Designing a minibinder against a beta-lactamase hydrolase-like protein

A small alanine, in a loop near the target's N-terminus, sits at the heart of this site, with binder side chains gathered around it. The target is the phosphatase-like domain-containing, beta-lactamase hydrolase-like protein from Gammaproteobacteria, and the binder has 64 residues. All structures and binding effects here are computed, and only experiments could confirm them.

Target sequence: MPPIDIDTLNLPQQGHPLAGVVTAGQPSASQFSAIKAAGVSKVINLRPATEDAGFDEAAVVQGLGMEYQVIPVAGPGDLSMNTAKALDKALYEAGDAGVLIHCASSNRVGALLALRAAWCQGASDKAALALGEAGGLTKMMPMVQQMLAEHKKE

Starting binder: MRRVYITEEEVRELARRAELVFSREVPGTRRGEYTFPLDEDGEARFIHVYRNRRGEYFYVEYNR

Modelled complex:
Amino acid sequence: MPPIDIDTLNLPQQGHPLAGVVTAGQPSASQFSAIKAAGVSKVINLRPATEDAGFDEAAVVQGLGMEYQVIPVAGPGDLSMNTAKALDKALYEAGDAGVLIHCASSNRVGALLALRAAWCQGASDKAALALGEAGGLTKMMPMVQQMLAEHKKE
Amino acid sequence: MRRVYITEEEVRELARRAELVFSREVPGTRRGEYTFPLDEDGEARFIHVYRNRRGEYFYVEYNR
Repeated sequence: MPPIDIDTLNLPQQGHPLAGVVTAGQPSASQFSAIKAAGVSKVINLRPATEDAGFDEAAVVQGLGMEYQVIPVAGPGDLSMNTAKALDKALYEAGDAGVLIHCASSNRVGALLALRAAWCQGASDKAALALGEAGGLTKMMPMVQQMLAEHKKE
Repeated sequence: MRRVYITEEEVRELARRAELVFSREVPGTRRGEYTFPLDEDGEARFIHVYRNRRGEYFYVEYNR
């Protein structure tokens, strides 16, 4: 299993917060061949089916021989222990596969990665937020900070 | 990109001073992937450490 060759990718809001994981906003249909060539073999899409990318992403991804999984996060209400655990399980089940996690602008990706780090792996809030930021967490940062703080009080 | 090999001792030292925030290991092999935060210059950075089939550890340097 080679590391993902992130030097060859130019994805929207591209990040590399975890070993073997690239994060991004919505790739174009034509970018998935480069994603495969860079060493990705699994794509996790956080966009629900109601968000139209303008092409059949599952068909494009699977036609290139990559695994495709959707963990829908439509908005803040879907940022929860359940979706954090689903992402954690998906990364575990990927083994040593190179993984792309994407949404529209990577903001939801970064948010869910932060929650996963804190709630599933026991990371400190500081480390979790840093991972989130590296994964594209921007506009949702204050909300994630509040969610992490409130979780500790309970 | 290029691989920079490090010793198991260096990985142990890294794990002692940095919080392991991610790992994946391939069952039945020696392969693994590990992410540690590095807190430098007030900005969070991460090191991604890989372990190959021979049990050798490395991180990757990119051209950028």

The alanine is target Ala19, in the loop from His16 to Gly20. The binder lays its strands across this loop and also reaches the target's N-terminal segment, the loop around Asp96 and the helix carrying Leu131. Changes always refer to the binder, and each variant is compared with the baseline, the best design so far.

(1) E33M replaces a strand glutamate that rests against target Met1 and Ala19. Binding is predicted to improve, and the change enters the baseline. The methionine lies against Ala19 and Asp96, while binder Arg24 and Tyr50 gain hydrogen bonds to the backbone of target Leu91 and Gly20, respectively. An uncharged side chain probably suits a spot between a methyl group and an aspartate better than another acid does.

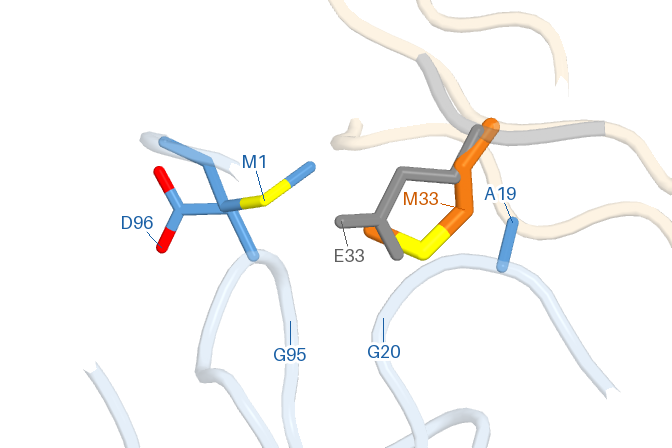
E33M near target Met1, Ala19 and Asp96, with the old side chain gray, the new one orange and target residues blue. Each close-up shows one of several predicted models, with close polar atoms joined by dashes; a bond that most other predictions lack is treated as absent in the text.

(2) F46W/V60I/R64K alters binder Phe46, which leans on target Ala130, Leu131 and Ala134; Val60, on target Pro3; and Arg64, salt-bridged to target Asp7. The predicted affinity comes out behind, so the baseline stands. Tryptophan and isoleucine keep the same partners, and lysine trades the salt bridge for hydrogen bonds involving backbone. Binder Val21 loses Leu131, perhaps because the larger ring shifts the fit against that helix, though no change is isolated.

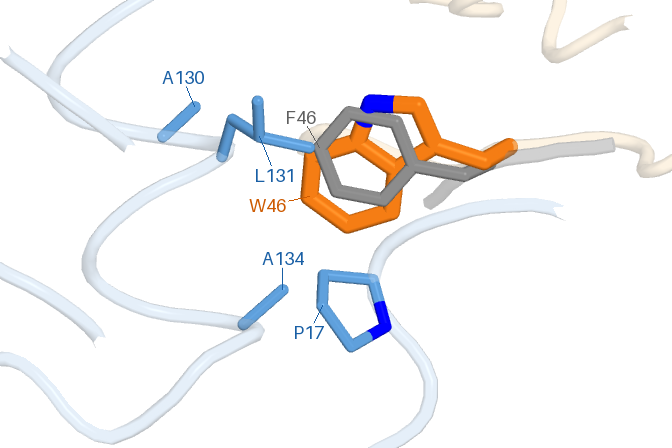
F46W beside target Pro17, Ala130, Leu131 and Ala134.

(3) R31Q/Y62E/R64N removes binder Arg31 and Arg64, which pair with target Asp96 and Asp7, and Tyr62, which covers target Asp5 to Asp7 and hydrogen-bonds to the Ile4 backbone. Computed binding is essentially unaltered, and the baseline stays. Gln31 bonds to the backbone of target Met1, Asn64 only grazes Asp7, and Glu62 brings a like charge near it. The contacts do not explain why this costs so little.

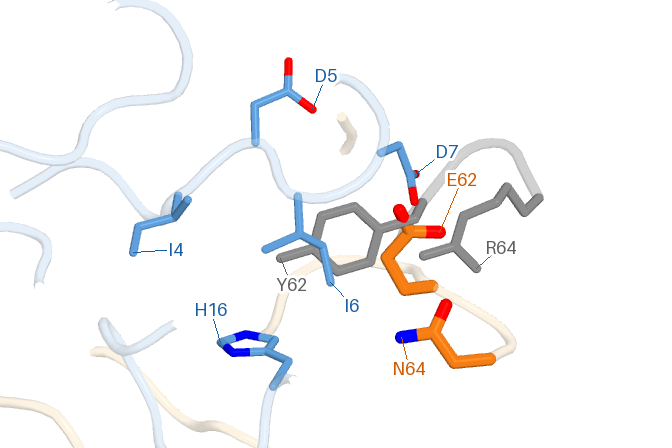
Y62E and R64N along target Ile4 to Asp7, with His16.

(4) F22Y/R31I/F46L changes binder Phe22, against target Leu18 and Arg116; Arg31, touching target Met1 and paired with Asp96; and Phe46, on the Leu131 helix. In the prediction this looks like an improvement, and all three are carried forward. Tyr22 makes only glancing contacts, Ile31 rests on Asp96, and binder Arg53 takes over the salt bridge. Leu46 spans target Pro17 and Leu131, where a compact side chain may fit better, but the credit cannot be divided.

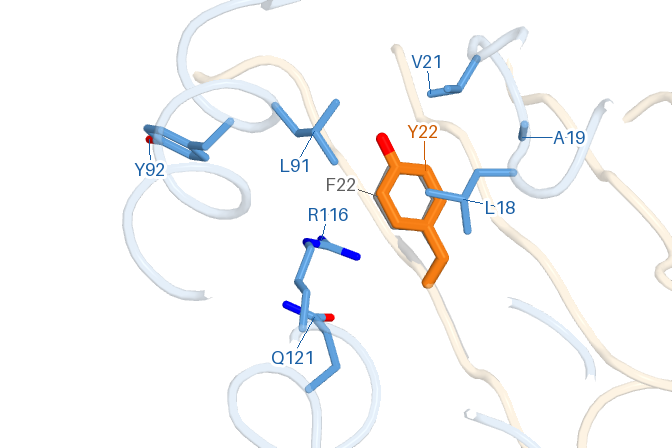
F22Y among target Leu18, Leu91, Arg116 and Gln121.

(5) R3Q replaces a strand arginine that only brushes target Met1, Pro2 and Pro3. Predicted binding is preserved, and the baseline keeps arginine. The glutamine just reaches Pro3, so this position probably lies too far out to matter much.

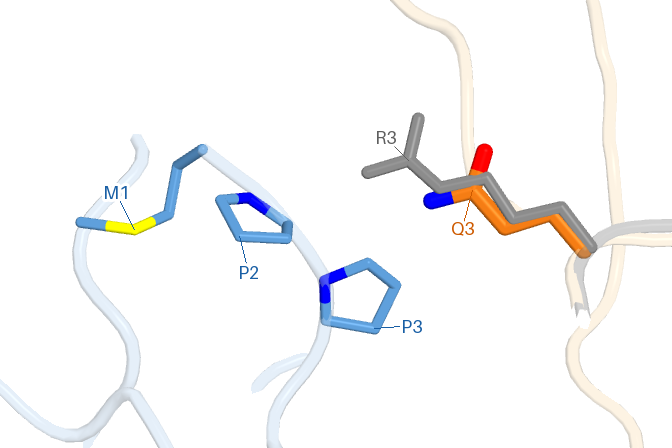
R3Q near target Met1, Pro2 and Pro3.

(6) Y22M/R24Y/I31H alters binder Tyr22, lightly touching target Leu18, Arg116 and Gln121; Arg24, hydrogen-bonded to the backbone of target Leu91, Gly95 and Ala97; and Ile31, against target Asp96. The modelled affinity falls behind, and the variant is dropped. Met22 meets Leu18 and His31 bonds to Asp96, but Tyr24 merely lies against target Tyr92 and Gly95. Arginine can donate to several backbone carbonyls at once, so its loss is a plausible, unproven cause.

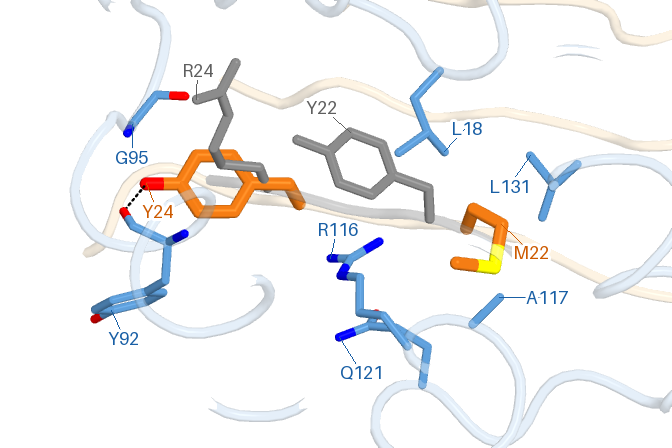
R24Y and Y22M with target Leu18, Tyr92, Gly95 and Arg116.

(7) T35N/F58W/Y62W changes binder Thr35, which touches target Leu18 and bonds to the Ala19 backbone; Phe58, on target Pro3; and Tyr62, along target Ile4 to Asp7. Predicted binding is greatly reduced, and the baseline is retained. The variant cannot be placed reliably, so there are no new contacts to read. Crowding by the tryptophans or a disturbed bond to Ala19 could be responsible.

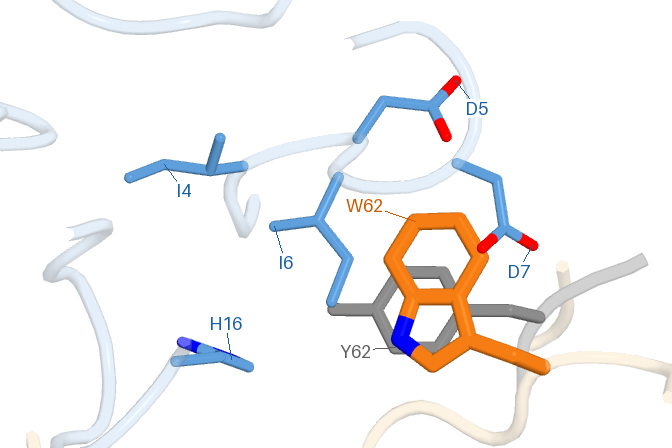
Y62W laid onto the earlier design's pose, by target Ile4 to Asp7 and His16.

(8) M1R replaces the binder's first residue, which nestles against target Pro3, Ile4 and Asp5. By the computation this looks like a large step backward, and methionine stays. No trustworthy bound arrangement emerges. Although an aspartate is nearby, the proline and isoleucine probably favor a nonpolar partner.

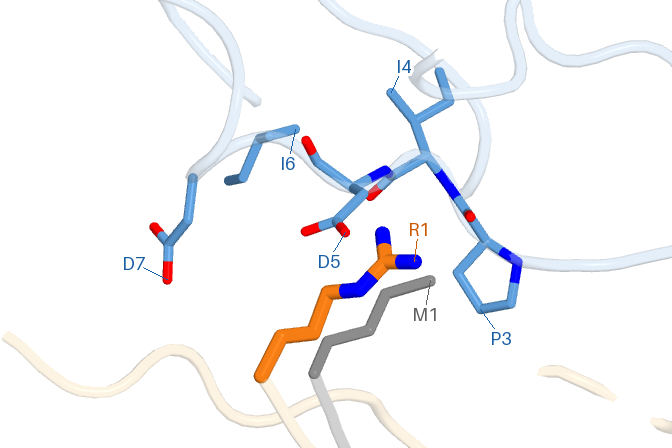
M1R laid onto the earlier design's pose, beside target Pro3 to Asp7.

(9) Y22E/H48R/Y62I alters binder Tyr22, grazing target Leu18; His48, which lies along target His16 to Ala19 and bonds to the backbone at both ends; and Tyr62, beside target Ile4 to Asp7. Binding is predicted to be severely impaired, so none is kept. Again the binder's placement is uncertain. A long, charged arginine may be unable to copy histidine's close fit to the central loop, though the other changes could contribute.

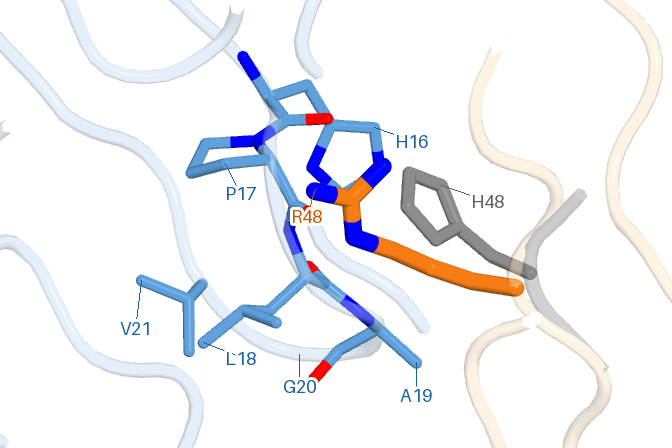
H48R laid onto the earlier design's pose, against target His16 to Val21.

(10) P37V replaces a strand proline in contact with target Ala127. The predicted affinity comes out ahead, and Val37 joins the baseline. Valine touches the same alanine, while binder Tyr22 gains target Leu91 and Arg24 moves a backbone bond from Leu91 to Gly20. Valine favors strands and restores the backbone NH that proline lacks, so the benefit may come from a better-formed sheet.

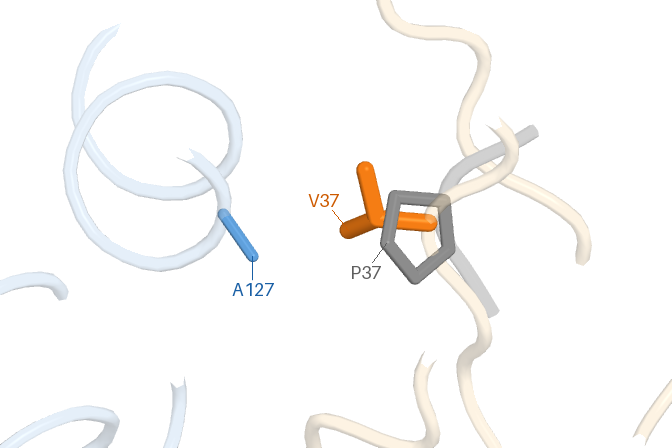
P37V against target Ala127.

(11) D39K reverses the charge of a binder aspartate that forms a salt bridge with target Lys126. Modelled binding is about the same, and aspartate stays. The new lysine finds no lasting partner. The bridge is probably worth little, as is common when water competes for both charges.

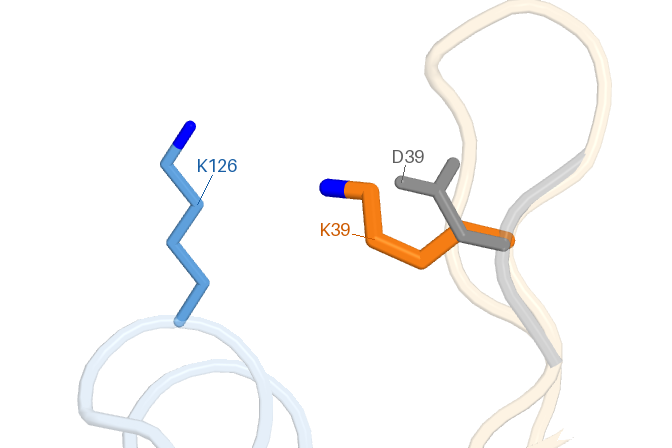
D39K near target Lys126.

(12) Y22E, now alone, replaces the binder tyrosine lying against target Leu18 and Leu91. The prediction looks like a wash, and tyrosine remains. Glutamate keeps Leu18 and pairs with target Arg116, while binder Arg24 switches backbone partners. Gains and losses may cancel. This also points toward H48R or Y62I as the trouble in variant 9, although the baseline has since changed.

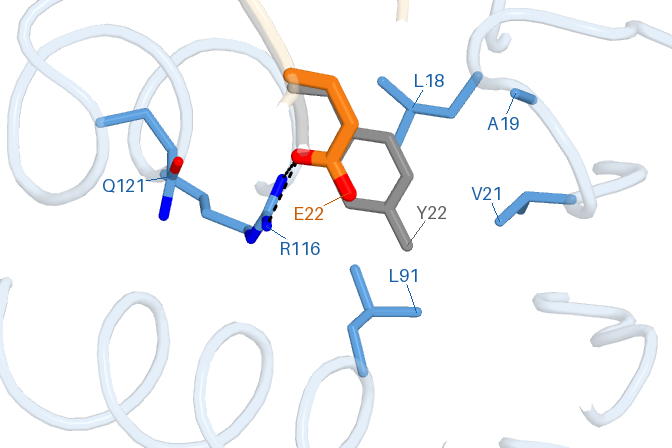
Y22E among target Leu18, Leu91 and Arg116.

(13) R64L removes the binder's terminal arginine, salt-bridged to target Asp7. Binding is expected to be preserved, and the baseline is unchanged. Leucine hardly reaches Asp7, suggesting that this ion pair at a chain end adds little.

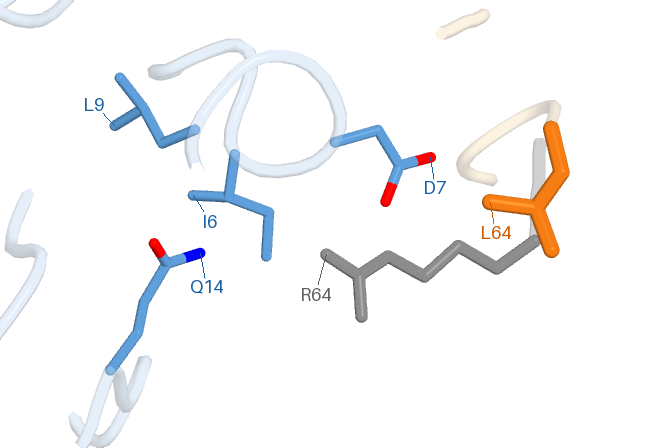
R64L near target Ile6, Asp7, Leu9 and Gln14.

(14) N63K changes a binder loop residue whose backbone hydrogen-bonds to target Asp7. The computed affinity comes out even, so asparagine stays. Lysine makes the same bond, although binder Arg64 loses its salt bridge. A main-chain contact presumably depends little on the side chain attached.

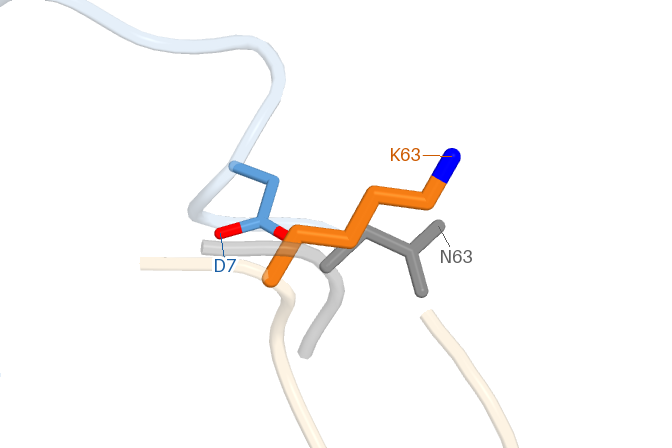
N63K beside target Asp7.

(15) L46I swaps the binder leucine between target Pro17 and Leu131 for its isomer. Predicted binding is effectively unaltered, and leucine is kept. Isoleucine holds Leu131 but lets go of Pro17, so a medium aliphatic side chain against the helix seems to suffice.

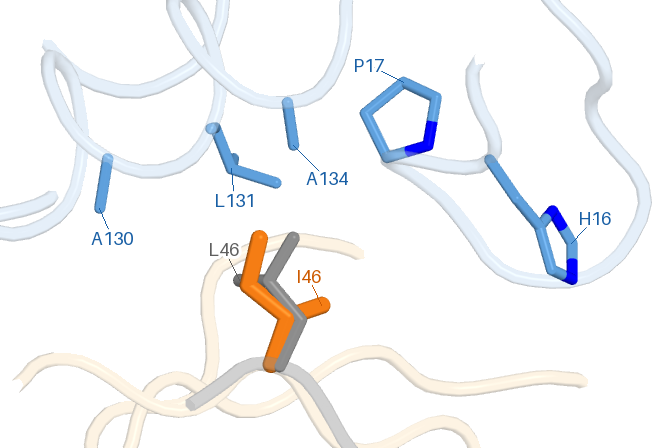
L46I between target Pro17 and Leu131, with Ala130 and Ala134.

(16) Y50H/F58L/R64Q alters binder Tyr50, which touches target Met1, Pro3 and Ala19 and bonds to the Gly20 backbone; Phe58, on Pro3; and Arg64, paired with target Asp7. In the model this looks like a draw, and the baseline holds. His50 keeps Ala19, both it and Leu58 meet target Pro2, and Gln64 has no stable partner. Binder Met33 picks up Pro3 as binder Met1 releases it, so the target's N-terminus may simply repack.

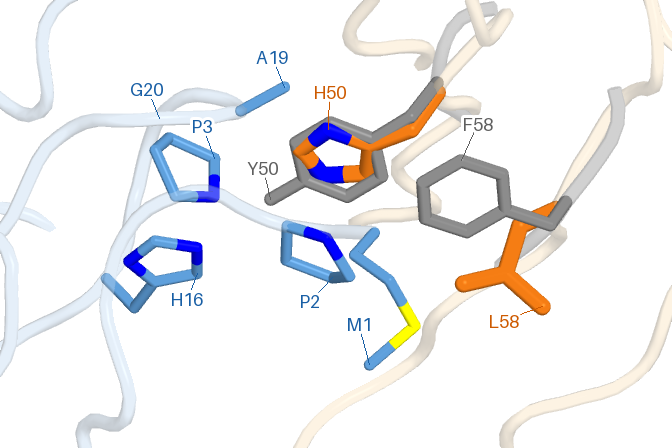
Y50H and F58L by target Met1 to Pro3, Ala19 and Gly20.

(17) E19Q neutralizes a binder glutamate that touches target Ala123 and hydrogen-bonds to the backbone and side chain of Ser124. Binding is predicted to be preserved, and glutamate stays. Glutamine keeps these bonds, which suggests that accepting hydrogen bonds matters more here than carrying a charge.

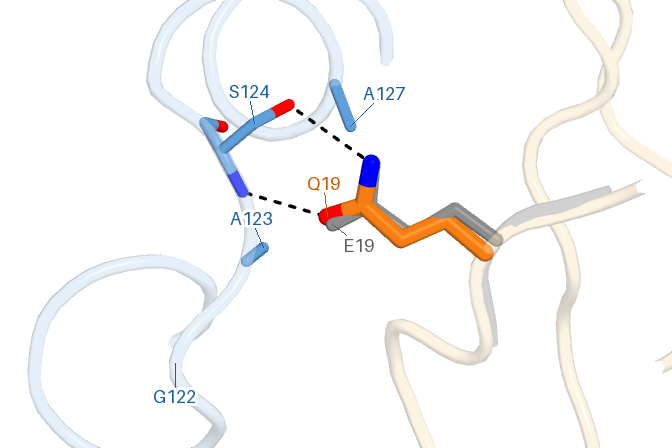
E19Q beside target Gly122, Ala123, Ser124 and Ala127.

(18) E19K/Y50L/R53A changes binder Glu19, bonded to target Ser124; Tyr50, spanning target Met1, Pro3, Ala19 and Gly20; and Arg53, now only skimming target Asp96. The predicted affinity comes out behind, and the variant is set aside. Lys19 loses the Ser124 bonds, Leu50 keeps only Pro3, and Ala53 has no regular contact. Lysine cannot accept hydrogen bonds as glutamate and glutamine do, and leucine gives up the Ala19 contact that histidine kept. Either could explain the loss.

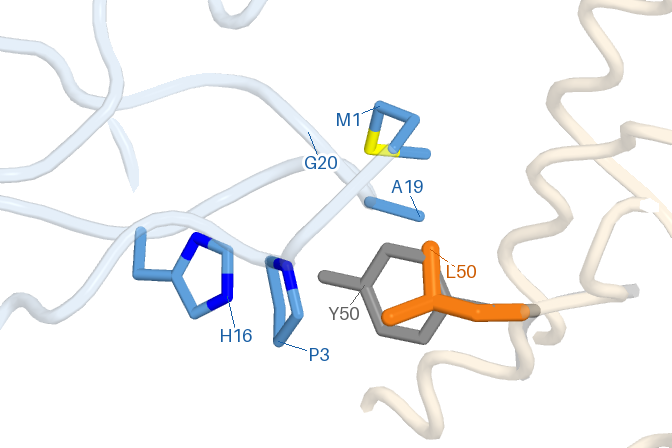
Y50L near target Met1, Pro3, Ala19 and Gly20.

The best design overall carries F22Y/R31I/E33M/P37V/F46L, from variants 1, 4 and 10. It is predicted to bind far better than the starting design, with a confidently modelled interface.

Final binder: MRRVYITEEEVRELARRAELVYSREVPGTRIGMYTFVLDEDGEARLIHVYRNRRGEYFYVEYNR

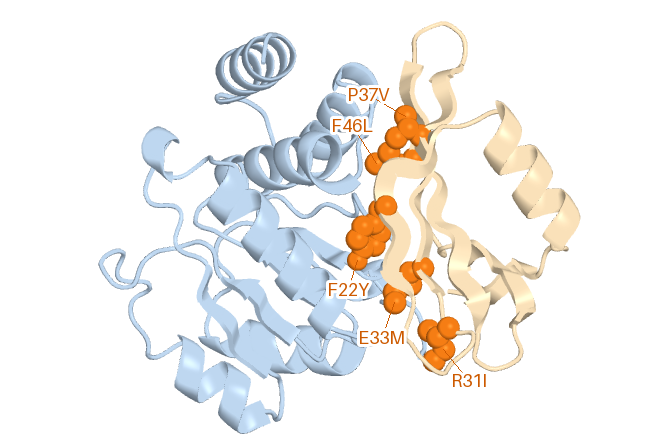
The final complex, with the target pale blue, the binder pale orange and the side chains that differ from the start as orange spheres.

The predictions favor a binder that fits closely to the target's His16 to Gly20 loop and surrounds that fit with nonpolar contacts. Binder His48, Thr35 and Tyr50 bond to the loop's backbone, and Arg24 reaches both it and the backbone around target Gly95. Histidine, threonine and arginine are the cautious choices at 48, 35 and 24, although each was replaced only alongside other changes. The clearest single-residue evidence favors methionine at binder position 1 against target Pro3 and Ile4, methionine at 33 beside Ala19, and valine at 37 against Ala127.

Leucine or isoleucine suits binder position 46 against target Leu131, glutamate or glutamine suits 19 beside Ser124, and a ring appears suitable at 50. Positions 3, 22, 39, 63 and 64 tolerate the single changes tried, and the salt bridges to target Lys126 and Asp7 seem dispensable. The predictions argue most directly against arginine at binder position 1, and disfavor acid at 33 and proline at 37. More tentatively, they warn against lysine at 19 and tryptophan at 46, 58 or 62.